The target is a protein from Comamonadaceae annotated as the molecular chaperone Tir.

Target sequence: MAGRSRGDQNPGSCPVAAPGARPTKGRPMTPDQFQELCRGTARALGLREPNALFNGGEVILDGVKVGAFHEEDQDPEGVFCYADLGPVGPDANPAELLEEVLAINLSLDGERGEVIGLERESRHLVLRVRLNDAQEPMHEGRLADELRRCAAQANALYDSALSGVQRPTA

The binder is a nanobody (VHH) of 118 residues, with this starting sequence: EVQLVESGGGLVQPGGSLTLSCAASGSIDSRYIMAWYRQAPGKKRELVAGILFNGYAKYADSVKGRFTISRDNAKNSVYLQMNSLRAEDTAVYYCAVLHIFSADDNHWGQGTLVTVSS

The site on the target comprises two helical stretches, Glu96 to Ser107 and Gln153 to Asp159, and the loops that follow them. Numbering is sequential along each chain and follows no antibody scheme. All structures, and all effects on binding, are computed rather than measured. Each candidate is made from and compared with the working design, the best variant up to that point.

Ile33Met, in CDR1, is predicted to strengthen binding. Isoleucine rests against the target's Leu162, whereas the longer, unbranched methionine meets Ser160. The binder also gains hydrogen bonds to the target backbone, from Lys58 to Ser163 and from Ile100 to Leu157, although its Arg31 loses a salt bridge to Asp109. Methionine may let the surrounding residues settle more closely, and it enters the working design.

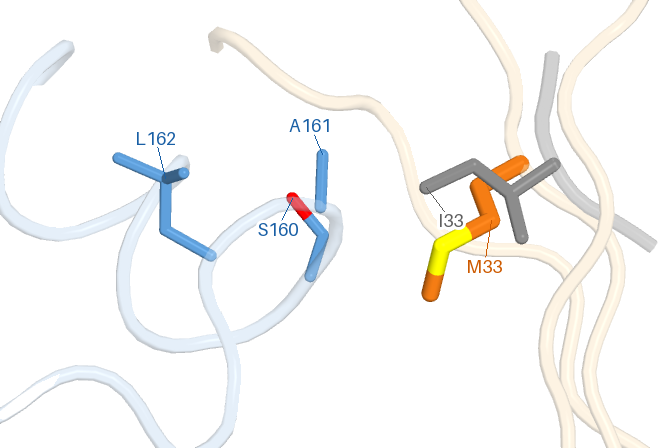
Ile33Met beside target Ser160, Ala161 and Leu162, with the old side chain gray, the new one orange and target residues blue. Throughout, dashed lines are the polar contacts of just the one model drawn; some don't hold up in repeat predictions, and the text doesn't count them.

Leu98Phe/Ser102Ile, in CDR3, is predicted to bind more weakly. Position 98 still lies against the target's Ser160, and position 102 still only grazes Ala156. Elsewhere, binder Leu52, Lys58 and Phe101 lose contacts with Ile104, Ser163 and Glu114, respectively. The added bulk may disturb the fit, but neither change can be blamed alone.

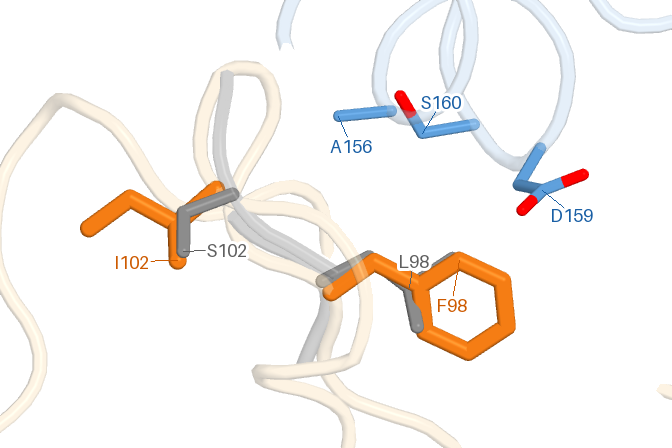
Leu98Phe/Ser102Ile with target Ala156, Asp159 and Ser160.

For Ser30Gly, in CDR1, the predicted effect is negative. Serine hydrogen-bonds to the target's Ser107 through both backbone and side chain, while glycine keeps no stable contact. Glycine's flexibility plausibly loosens this part of the loop.

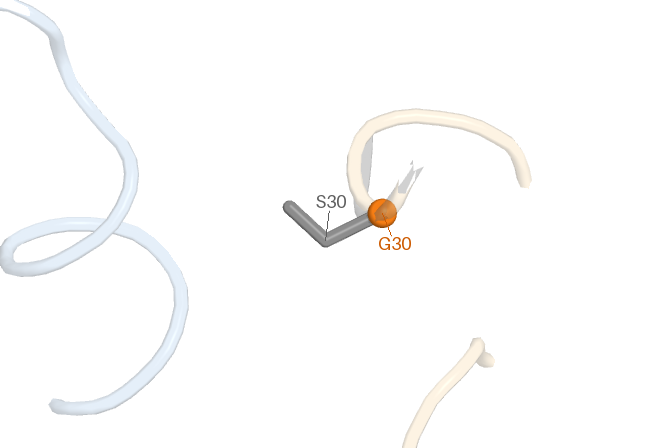
Ser30Gly, with the old binder superimposed on the new pose and no target residue near enough to draw.

Phe53Gly, in CDR2, leaves predicted binding about the same. The ring only brushes the target's Ser107, so the loss of that contact with glycine apparently costs little. The working design keeps phenylalanine.

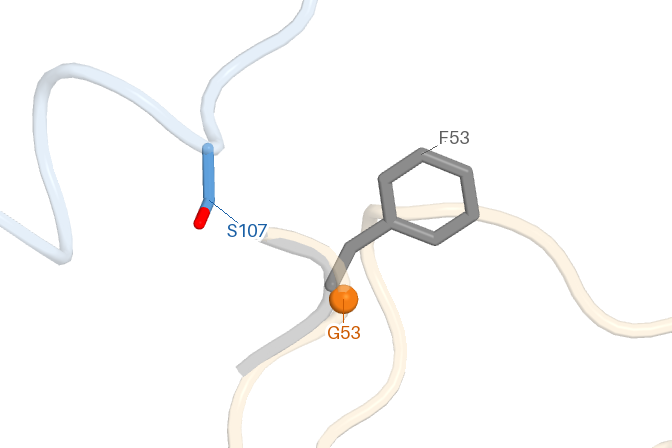
Phe53Gly beside target Ser107.

Leu98His/Phe101Val, in CDR3, is predicted to weaken binding. Beforehand, Leu98 contacts the target's Ser160, and Phe101 sits among its Leu108, Glu114, Leu127, Gln153 and Leu157. The candidate cannot be placed reliably on the target, so its contacts are unknown. Valine may be too short or histidine too polar, but both explanations are conjecture.

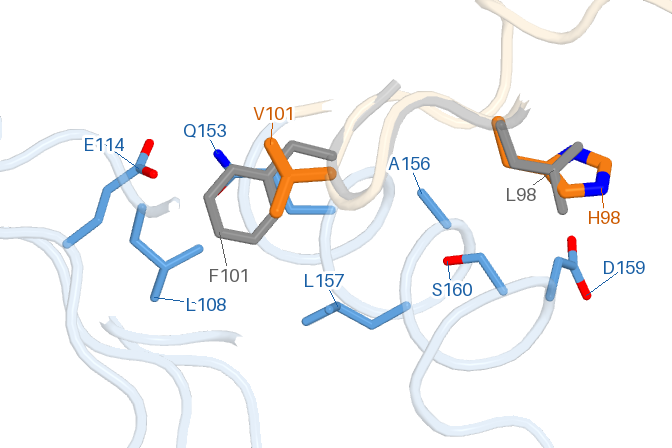
Leu98His/Phe101Val with target Leu108, Glu114, Gln153, Leu157 and Ser160.

The Phe101Leu candidate is predicted to bind more tightly. Leucine no longer reaches the target's Leu127 but retains Leu108, Glu114, Gln153 and Leu157, and the neighbouring binder residue Ile100 gains a contact with Ser107. A smaller hydrophobic side chain may seat CDR3 better in this leucine-rich patch. The change is carried forward.

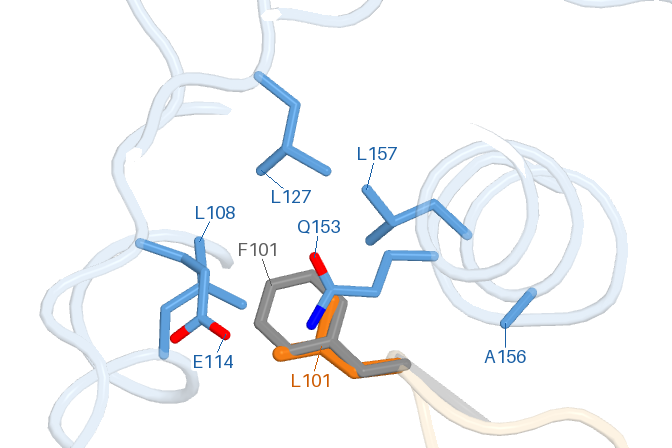
Phe101Leu among target Leu108, Glu114, Leu127, Gln153 and Leu157.

Tyr32Asn, in CDR1, has an essentially neutral predicted effect and is not adopted. Neither residue engages the target consistently. Binder Met33 loses its contact with Ala161, at no evident cost.

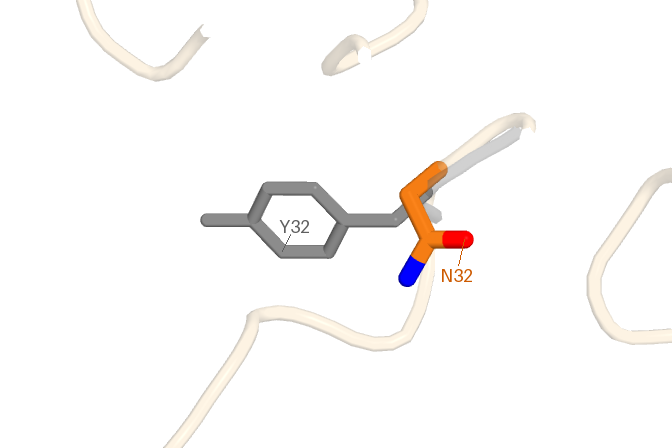
Tyr32Asn, with no target residue close enough to show.

Tyr56Arg, in CDR2, is predicted to weaken binding greatly. Tyrosine lies across the target's Glu99, Glu100 and Ala103; arginine instead forms salt bridges with Glu96, Glu99 and Glu100, and the binder shifts. Its Leu52 leaves Ala103 and Ile104 for Ala161, which Met33 loses, while its Asn54 and Ile100 gain contacts with Glu100 and Ser160. Pairing charges on an acidic helix looks attractive, but here it seems not to repay the disrupted packing.

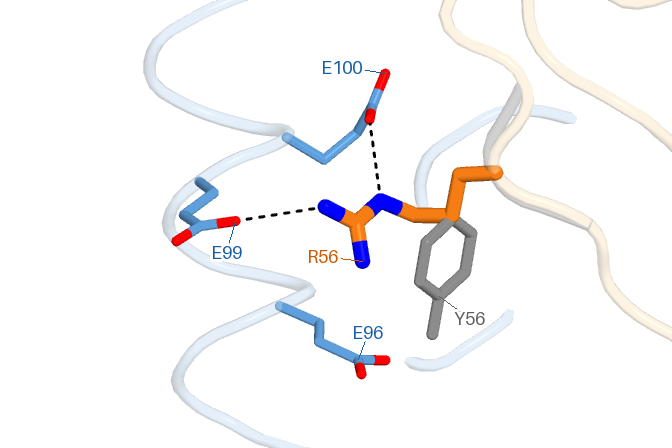
Tyr56Arg with target Glu96, Glu99 and Glu100, the old binder overlaid on the new pose.

With Tyr56Ser, the nanobody is predicted to bind more weakly. Serine makes only marginal contact with the target's Ala103 and none with Glu99 or Glu100. A hydroxyl on so short a side chain appears to be no substitute for the broad ring.

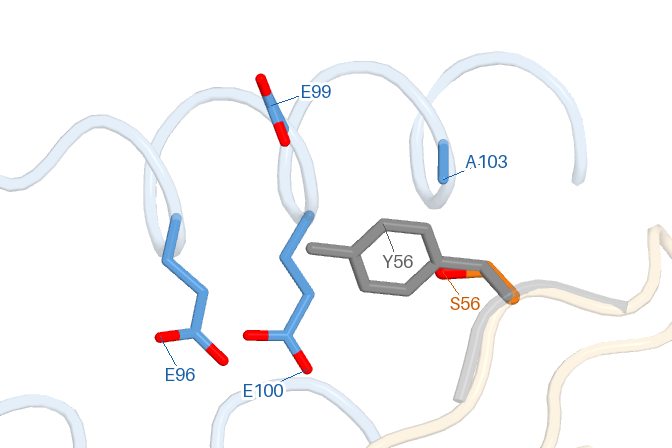
Tyr56Ser facing target Glu96, Glu99, Glu100 and Ala103.

The predicted effect of Lys58Ile, in CDR2, is strongly negative. Lysine forms a salt bridge with the target's Glu100 and hydrogen bonds to the backbone of Ala161 and Ser163. Isoleucine merely leans on Glu100, and binder Ile100 loses Ser107 and Leu108. A nonpolar group here probably leaves the target's oxygen atoms without a partner.

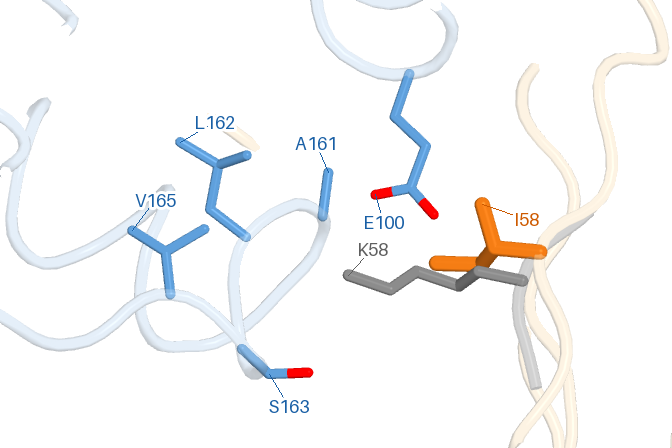
Lys58Ile with target Glu100, Ala161, Leu162 and Ser163.

Met33Ala/Leu98Ser, spanning CDR1 and CDR3, is predicted to bind much more weakly. Both original side chains press on the target's Ser160, and methionine also on Ala161, whereas neither replacement holds a contact. The hydrogen bonds from binder Lys58 to Ser163 and Ile100 to Leu157 also disappear. The pair may brace this part of the interface, though their contributions cannot be separated.

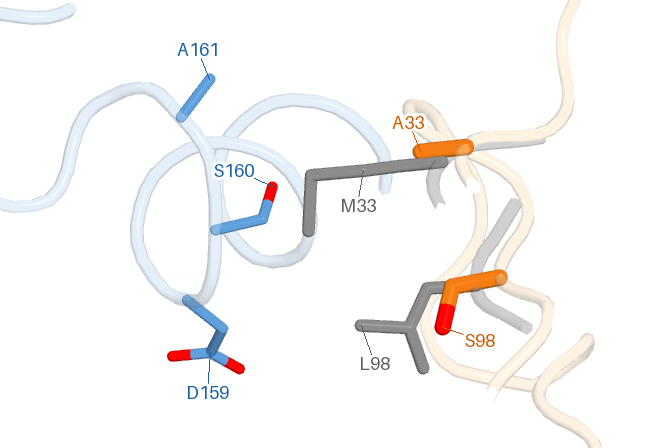
Met33Ala/Leu98Ser beside target Asp159, Ser160 and Ala161.

Tyr56Ile is predicted to weaken binding. Isoleucine retains the target's Ala103 but misses Glu99 and Glu100. Binder Met33 and Leu52 lose Ala161 and Ile104, respectively, and Asn54 loses its hydrogen bond to the Ala103 backbone. Hydrophobicity without tyrosine's reach and flat shape seems insufficient.

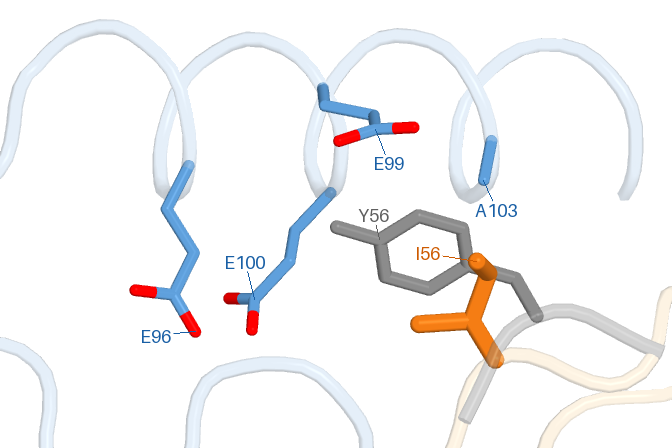
Tyr56Ile alongside target Glu96, Glu99, Glu100 and Ala103.

Lys58Ser has a negative predicted effect. Serine scarcely reaches the target's Glu100, the salt bridge and both backbone hydrogen bonds vanish, and binder Ile100 again loses Ser107 and Leu108. The penalty is smaller than with isoleucine, perhaps because serine leaves room for water around the polar groups.

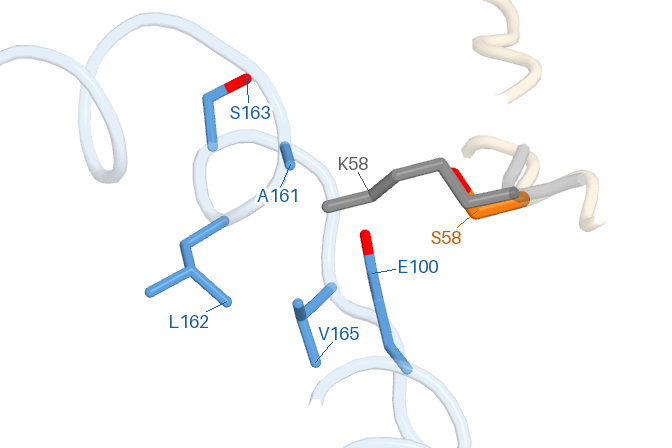
Lys58Ser near target Glu100, Ala161, Leu162 and Ser163.

Ala57Pro/Ser102Asp, in CDR2 and CDR3, is predicted to strengthen binding. The contacts do not explain why: before and after, position 57 has no lasting partner and position 102 only skims the target's Ala156. Proline might stiffen the backbone between binder Tyr56 and Lys58, but neither change is tested alone. Both join the working design.

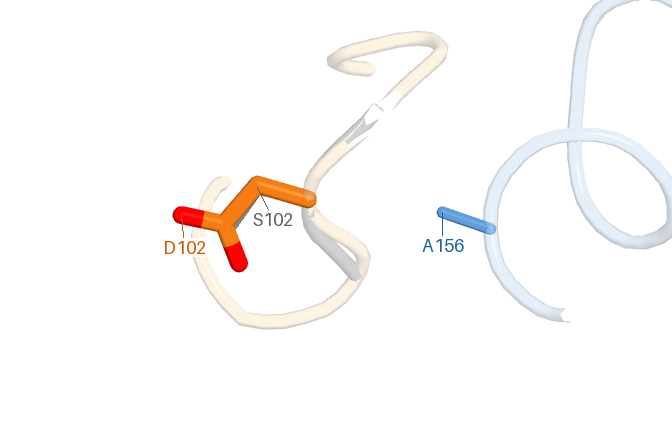
Ser102Asp beside target Ala156.

Ser30Arg is predicted to leave binding essentially unchanged and is not retained. Arginine preserves the backbone hydrogen bond to the target's Ser107 and adds packing and a salt bridge with Asp109. The cost of desolvating and ordering a long charged side chain may offset those additions.

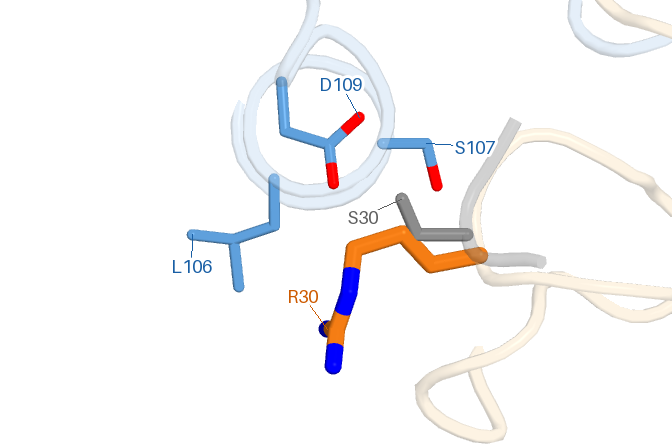
Ser30Arg with target Leu106, Ser107 and Asp109.

Arg31Lys/Met33Leu, in CDR1, is predicted to bind about as tightly as the working design, which stays as it is. Lysine keeps the salt bridge to the target's Asp109 without arginine's packing, and leucine keeps Ser160 but not Ala161. Binder Tyr37 gains a hydrogen bond to Ser163 while Ser30 loses its bond to Ser107, so gains and losses may balance.

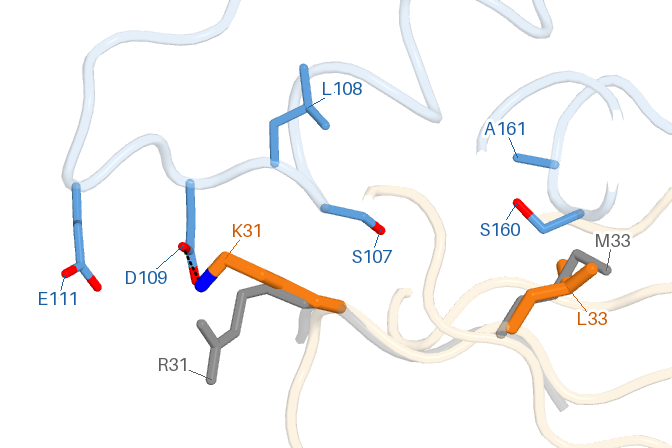
Arg31Lys/Met33Leu with target Ser107, Asp109, Ser160 and Ala161.

For Tyr56Asn, the predicted effect is negative. In the working design, tyrosine covers the target's Glu99, Glu100 and Ala103 and also hydrogen-bonds to Glu99. Asparagine touches only Ala103, while binder Met33 loses Ala161 and Asn54 its bond to the Ala103 backbone. The amide is probably too short to span the same surface.

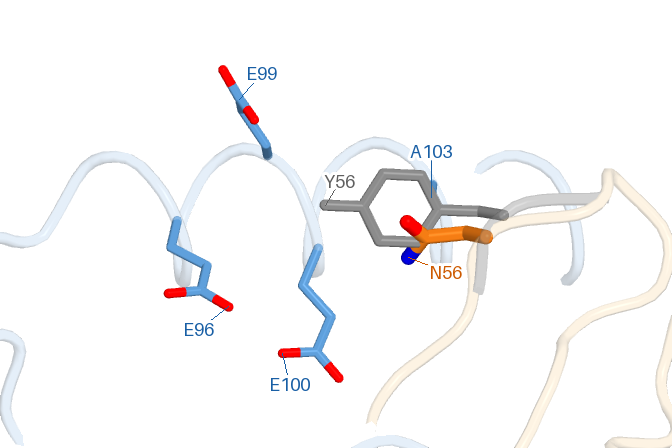
Tyr56Asn opposite target Glu96, Glu99, Glu100 and Ala103.

The best design overall carries Ile33Met/Ala57Pro/Phe101Leu/Ser102Asp. It is predicted to bind much more tightly than the starting nanobody, and its interface is modelled with moderate confidence.

Final sequence: EVQLVESGGGLVQPGGSLTLSCAASGSIDSRYMMAWYRQAPGKKRELVAGILFNGYPKYADSVKGRFTISRDNAKNSVYLQMNSLRAEDTAVYYCAVLHILDADDNHWGQGTLVTVSS

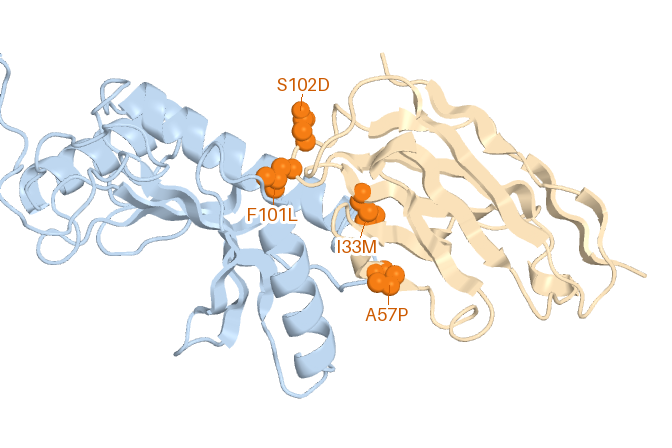
The final complex, with the target pale blue, the binder pale orange and side chains that differ from the start as orange spheres.

Against this target, the predictions favor a binder with tyrosine at position 56, lying along the acidic helix, and lysine at 58, donating hydrogen bonds to the backbone of the target's Ala161 and Ser163. The lysine's salt bridge to Glu100 is absent from the final model, which suggests that the backbone bonds are its more constant role. Positions 33 and 98 suit medium-sized hydrophobic side chains against the target's Ser160: methionine, or possibly leucine, at 33 and leucine at 98. At 101, leucine is preferred to phenylalanine for the patch around the target's Leu108 and Leu157. Proline at 57 and aspartate at 102 are favored as a pair.

Binder positions 32 and 53 tolerate the smaller residues tried, and either arginine or lysine at 31 can pair with the target's Asp109. The predictions disfavor glycine at 30, shortening 33 and 98 together, enlarging 98 and 102 together, combining histidine at 98 with valine at 101, and every replacement tried at 56 and 58. Although the site is acidic, adding salt bridges at 30 or 56 brings no predicted gain, and close packing supported by hydrogen bonds to the target backbone appears to matter more.